Target, the sulfur carrier protein ThiS from Verrucomicrobiota: MSDKIHITANGKPYVIAAQATLPEFLDTLGLAPERVVVERNREALTPAETLKATLANGDNLEIVRIVAGG

Starting nanobody, numbered sequentially along the chain: EVQLQASGGGLVQAGGSLRLSCAASGSILSIIVVAWYRQSPGKERELVAKSTAGGTIYADSVKGRFTISNDAAKNTVDLQMNSLKPEDTAVYYCNADATYEEDDVLYIEDVWGQGTQVTVSS

Computed backbone of the complex, before any changes:
Amino acid sequence: MSDKIHITANGKPYVIAAQATLPEFLDTLGLAPERVVVERNREALTPAETLKATLANGDNLEIVRIVAGG
Amino acid sequence: EVQLQASGGGLVQAGGSLRLSCAASGSILSIIVVAWYRQSPGKERELVAKSTAGGTIYADSVKGRFTISNDAAKNTVDLQMNSLKPEDTAVYYCNADATYEEDDVLYIEDVWGQGTQVTVSS
């Protein structure tokens, strides 16, 4: 059975695996988890939460790169 | 629609080297996350190396001997295996997350290649 979820990231819709973790998703976008700030469903995640979070169907992510010397 | 093909396996003496390649075919936007796994007879498939945006991860058993690299001339992601040991004998698989777009929706799919046999004799 296909086990997929639908999420939105920075206004763009994605279809991804149901068991995807946030770090895995960021990797597919070419983004290192330690170099971004993620707001999930209007709640900013701490760095620790970002590393441990799993994604659920309907999640809405705002991902911002940390702009500080590289 | 997207397919991966691992190649470069073969028979080699202990202490030798091999270079495996993972190539993608089909319609894709990008392949960014690439991993190599291996499976020995009677054992579960194990991670060998994974290239991520945050860096490269290697299994402890291969650190210092194996290297993931891009080969832009061939459009492949390669696994250079040096100082090979008999315990490296396995079928090696590449795995990637492939991104494609349909109807303004981005799909990310977990894609596997067919394996390539590596045999290291003593």

All structures and binding outcomes described here are computed predictions, not measurements.

## Variant 1: I32R, L106P

I32R with L106P is predicted to reduce binding relative to the starting design, the initial reference. In the reference, binder Ile32 (CDR1) rests against target Gly30, while binder Leu106 (CDR3) contacts target Lys12 and Tyr14 and forms backbone hydrogen bonds with Pro13 and Val15. The variant cannot be placed reliably on the target. Proline lacks an amide hydrogen and may disrupt the backbone pairing, although the two substitutions are not separated here.

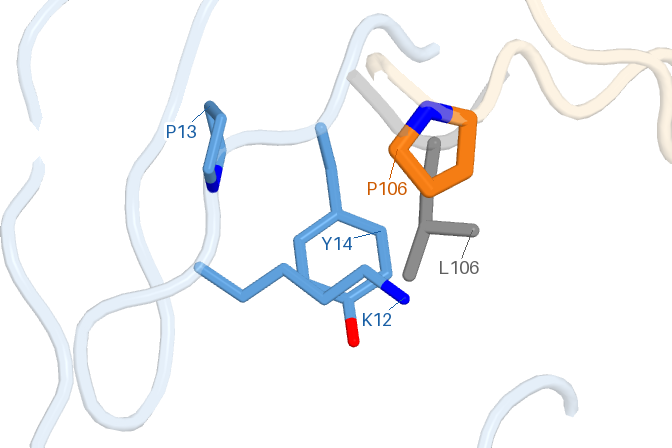
L106P beside target Lys12, Pro13 and Tyr14, with the old side chain gray, the new one orange and target residues blue. Throughout, dashed lines are the polar contacts of just the one model drawn; the text follows the consensus of the predictions, so the two can differ.

## Variant 2: Y107W, I108Q

Y107W and I108Q make predicted binding weaker. In CDR3, Tyr107 lies against target Val15. Binder Ile108 sits among target Tyr14, Ile16, Phe25 and Thr28, with its backbone hydrogen-bonded to Val15. The variant has no dependable bound model. Polar glutamine plausibly suits this largely hydrophobic site poorly, but the bulkier tryptophan may also contribute.

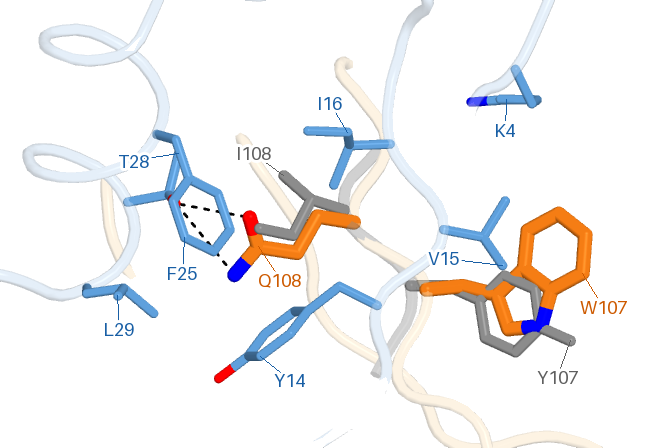
Y107W and I108Q with target Tyr14, Val15, Ile16, Phe25 and Thr28.

## Variant 3: Y107I, E109D

The pairing of Y107I and E109D is computed to be unfavorable. Isoleucine replaces the ring lying against target Val15, and aspartate shortens a CDR3 side chain that only grazes target Lys4. The variant's placement is uncertain, so the contacts do not explain the loss.

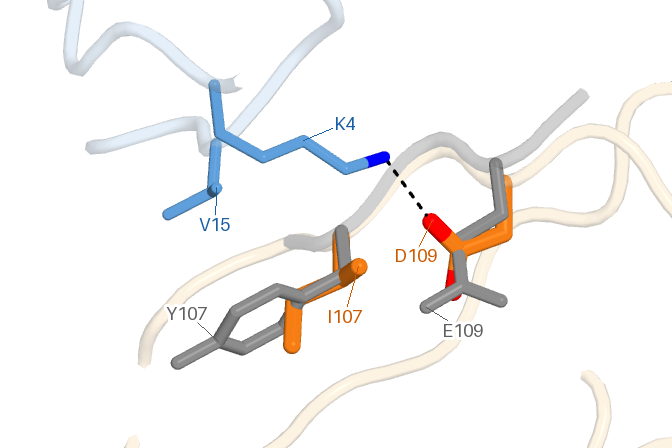
Y107I and E109D with target Lys4 and Val15.

## Variant 4: G54D, Y107F

G54D with Y107F probably brings a loss in predicted affinity. Binder Gly54 (CDR2) makes marginal contact with target Asp27 and Ala32, and no reliable complex emerges for the variant. An aspartate here could be repelled by Asp27, but the removal of the binder's Tyr107 hydroxyl cannot be excluded as a cause.

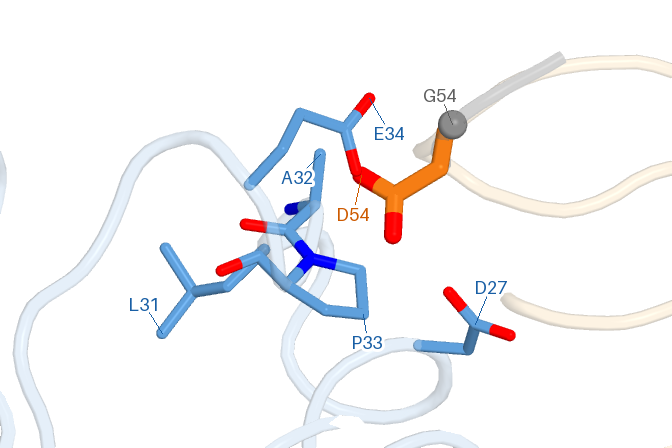
G54D, overlaid on the earlier design's pose, with target Asp27, Leu31, Ala32, Pro33 and Glu34.

## Variant 5: G54R

Against the reference, G54R is predicted to leave the nanobody a better binder. Where glycine only brushes the target, arginine lies along Ala32 and Pro33 of a target loop. The added surface probably helps, and a positive charge may suit the nearby target Asp27 and Glu34. This variant becomes the reference.

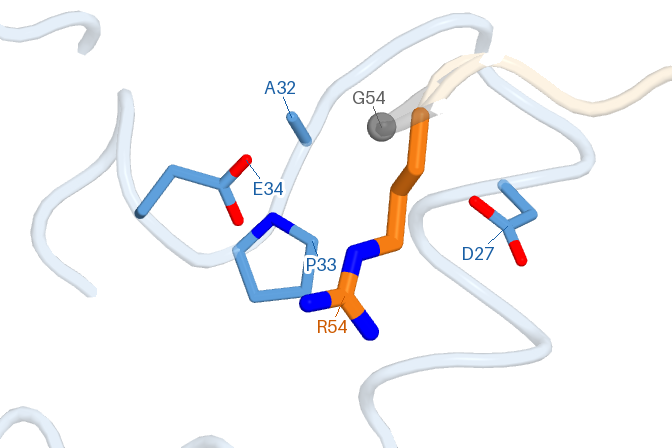
G54R with target Asp27, Ala32, Pro33 and Glu34.

## Variant 6: V105Y, Y107M

What V105Y and Y107M do to modelled binding is reduce it sharply. In the reference, these CDR3 residues flank Leu106 along a target strand, Val105 against target Pro13 and Tyr14, and Tyr107 against Val15. The variant finds no convincing bound position. Crowding by the new ring and loss of the old one are both possible causes.

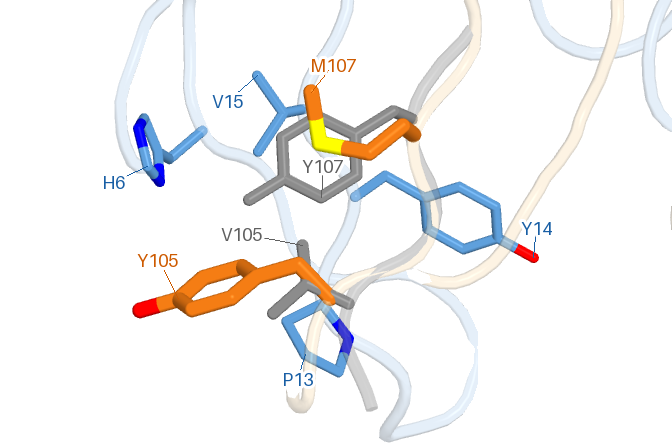
V105Y and Y107M with target His6, Pro13, Tyr14 and Val15.

## Variant 7: E101D

E101D makes predicted binding weaker. Binder Glu101 (CDR3) forms a salt bridge with target Lys12, whereas Asp101 keeps no consistent contact with the target. The charge is unchanged, which suggests that the shorter side chain fails to reach the lysine.

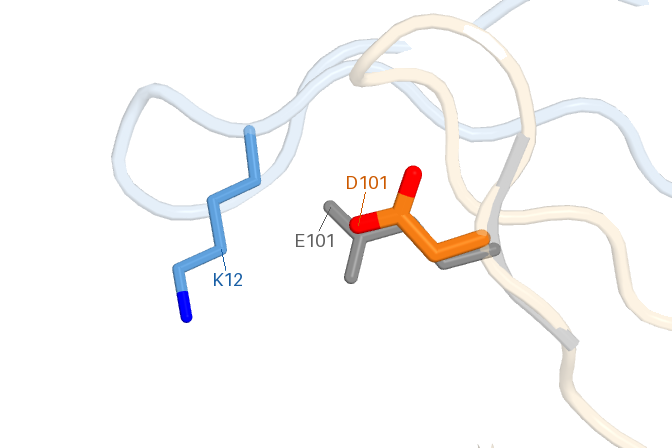
E101D with target Lys12.

## Variant 8: I32N

I32N is computed to be favorable for the interaction. Binder Ile32 contacts only target Gly30. Asparagine retains that contact, also rests against Thr28, and hydrogen-bonds to the Thr28 backbone. Carbonyls near the end of a helix often lack partners, which may explain why a small amide suits this site. The reference now carries G54R and I32N.

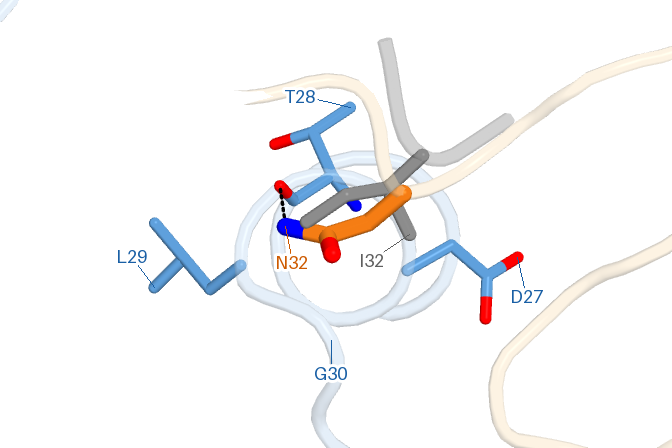
I32N with target Asp27, Thr28, Leu29 and Gly30.

## Variant 9: N32K, Y107V

N32K with Y107V probably lowers modelled affinity. Binder Lys32 still touches target Thr28 but gives up the backbone hydrogen bond and the Gly30 contact. Binder Val107 remains against target Val15, which binder Val105 now also reaches, while binder Leu106 loses its contact with target Lys12. The missing hydrogen bond is a plausible cause, though the CDR3 changes may share responsibility.

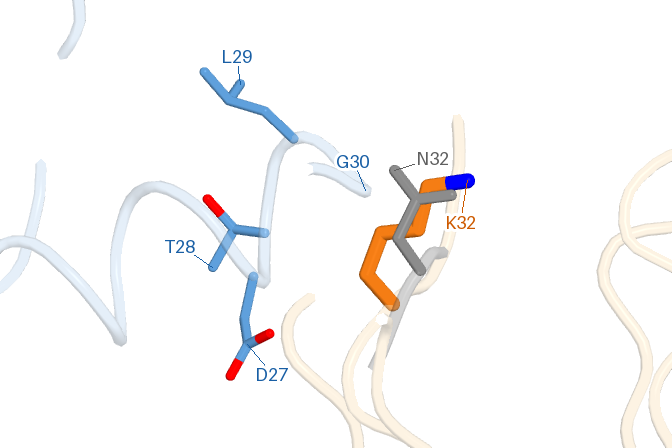
N32K with target Asp27, Thr28, Leu29 and Gly30.

## Variant 10: L106F, I108H

L106F and I108H are predicted to leave the nanobody a much poorer binder. Both new residues preserve their predecessors' contacts and backbone pairing, and binder His108 adds a hydrogen bond to target Thr28, so the contacts do not account for the drop. Partly burying a polar imidazole beside target Ile16 and Phe25 may be costly, or either ring may fit less well than the aliphatic group it replaces.

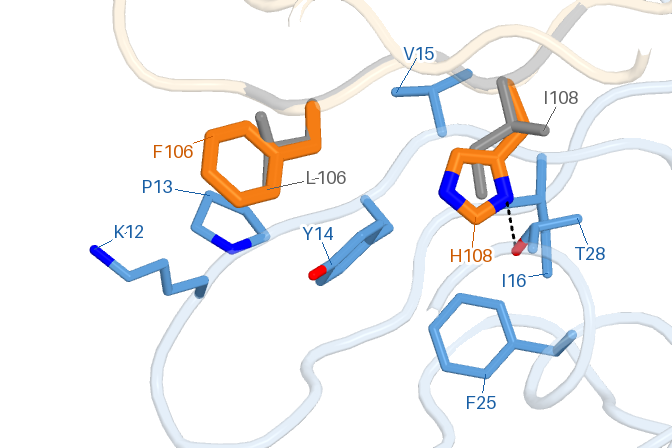
L106F and I108H with target Lys12 through Ile16, Phe25 and Thr28.

## Variant 11: I31L, D97A

The predicted effect of I31L with D97A is to improve binding. Neither isoleucine nor leucine at binder position 31 (CDR1) engages the target consistently. In CDR3, Asp97 sits against target Thr28, which Ala97 only skims. Removing a carboxylate from the interface may lower the cost of shedding water, and Leu31 could influence loop shape, but neither effect is isolated. Both substitutions join the reference.

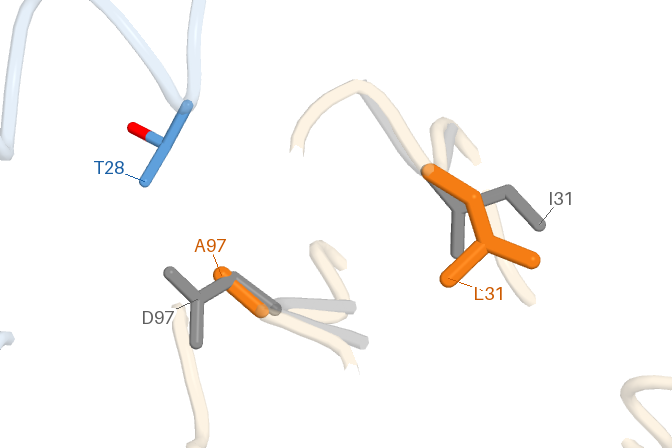
I31L and D97A with target Thr28.

## Variant 12: L106P

L106P makes computed binding far weaker. The reference's contacts with target Lys12 and Tyr14 and its backbone bonds to Pro13 and Val15 give way to an unresolved binding mode. Proline alone is thus sufficient for a loss like that in variant 1, probably because it cannot donate a backbone hydrogen bond and restricts the strand's shape.

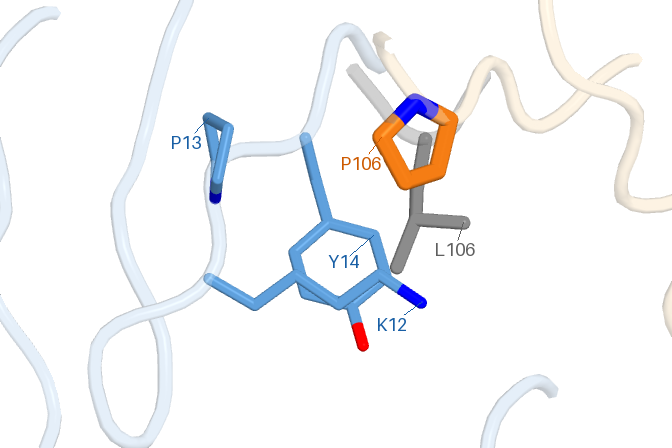
L106P with target Lys12, Pro13 and Tyr14.

## Variant 13: D104Y, I108L

Together, D104Y and I108L are predicted to be strongly unfavorable. Binder position 104 (CDR3) only grazes target Pro13 as either residue, and binder Leu108 keeps every partner of Ile108. The contacts offer no explanation. Isoleucine's β-branching may better support an extended strand, or Asp104 may help shape the loop.

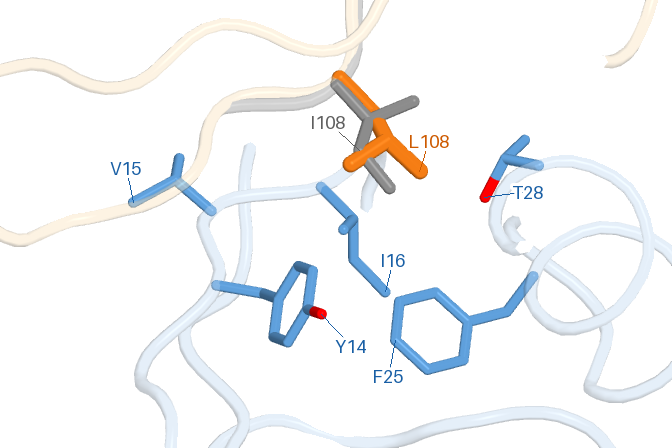
I108L with target Tyr14, Val15, Ile16, Phe25 and Thr28.

## Variant 14: V105L

V105L probably makes no real difference to predicted affinity. In the current reference, binder Val105 contacts only target Pro13, and leucine extends this to Val15. The position appears to tolerate a slightly larger aliphatic group without benefiting from it. The reference keeps valine.

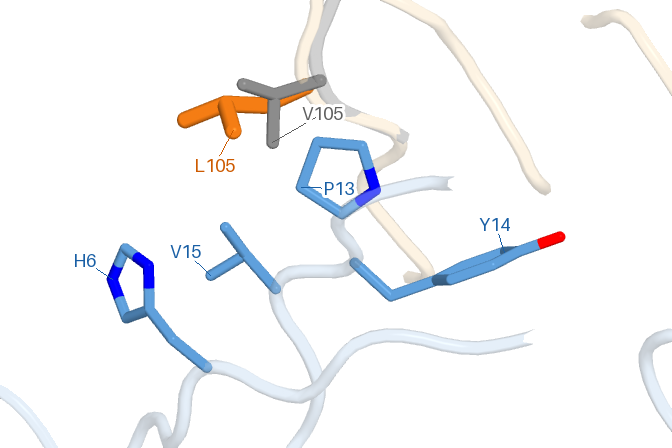
V105L with target His6, Pro13, Tyr14 and Val15.

## Variant 15: L106G

Against the reference, L106G is predicted to yield a much poorer binder. Glycine retains the backbone bonds to target Pro13 and Val15 but loses the contacts with Lys12 and Tyr14, and binder Ile108 also loses Tyr14. The salt bridge from binder Glu101 to target Lys12, absent from the current reference, returns without compensating. Backbone pairing alone appears insufficient, and leucine probably supplies both packing and rigidity.

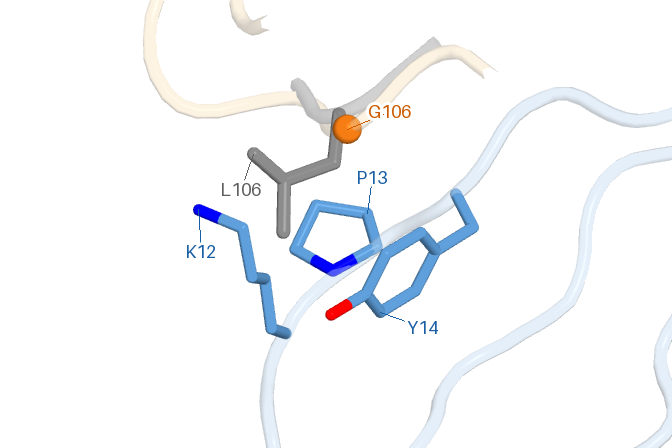
L106G with target Lys12, Pro13 and Tyr14.

## Variant 16: A97V, I108R

A97V with I108R greatly reduces modelled binding, and the variant cannot be positioned with confidence. Arginine would bring a long, charged side chain to the hydrophobic site around target Tyr14, Ile16 and Phe25. This is the likelier cause, although valine could also crowd target Thr28, which alanine only lightly contacts.

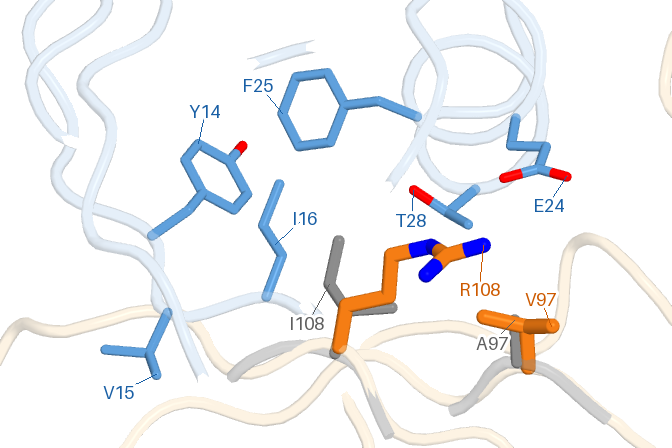
A97V and I108R with target Tyr14, Ile16, Glu24, Phe25 and Thr28.

## Variant 17: N32Y

N32Y makes predicted binding weaker. Binder Tyr32 spreads across target Thr28, Leu29 and Gly30 but lacks asparagine's hydrogen bond to the Thr28 backbone. As the results with isoleucine and lysine also suggest, that bond seems to matter more than a larger side chain.

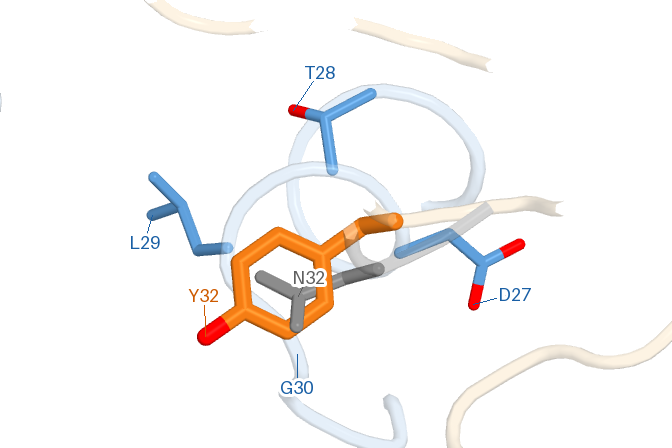
N32Y with target Asp27, Thr28, Leu29 and Gly30.

## Final design and target preferences

The best design overall is variant 11, which carries I31L, I32N, G54R and D97A: EVQLQASGGGLVQAGGSLRLSCAASGSILSLNVVAWYRQSPGKERELVAKSTARGTIYADSVKGRFTISNDAAKNTVDLQMNSLKPEDTAVYYCNAAATYEEDDVLYIEDVWGQGTQVTVSS

It is predicted to bind far better than the starting nanobody, with moderate confidence in the modelled interface. In this complex, binder Arg54 also forms a salt bridge with target Asp27.

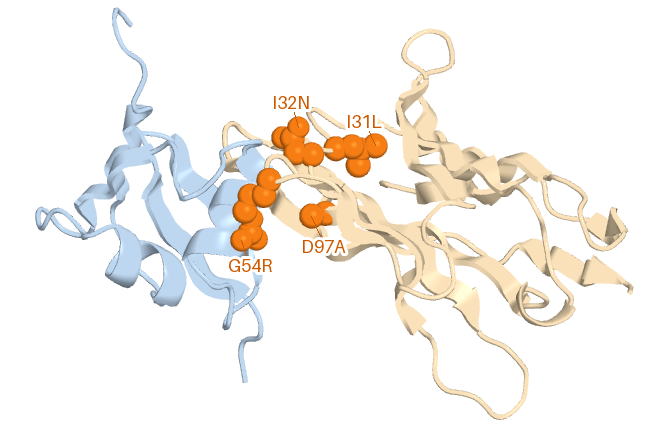
The whole final complex, with the target pale blue, the binder pale orange and side chains that differ from the start as orange spheres.

The predictions favor a CDR3 that pairs backbone to backbone with target Pro13 and Val15. It is best served by leucine at binder position 106, against target Lys12 and Tyr14, and isoleucine at 108, among target Tyr14, Ile16, Phe25 and Thr28. Valine or leucine suits position 105, and tyrosine is the safest choice at 107. Every variant altering 107 or 108 fares worse, though each carries a second substitution.

Around the target's helix and following loop, the predictions favor a small hydrogen-bond donor, asparagine, at binder position 32 and a long, positive arginine at 54. Binder Val33, Thr52 and Ala53 complete this surface but are not varied. Alanine at 97 is favored in combination with Leu31.

The models argue against proline or glycine at 106, tyrosine at 32, and shortening Glu101, although its salt bridge is absent from the final complex. More tentatively, they disfavor polar or charged side chains at 108 and an acidic one at 54.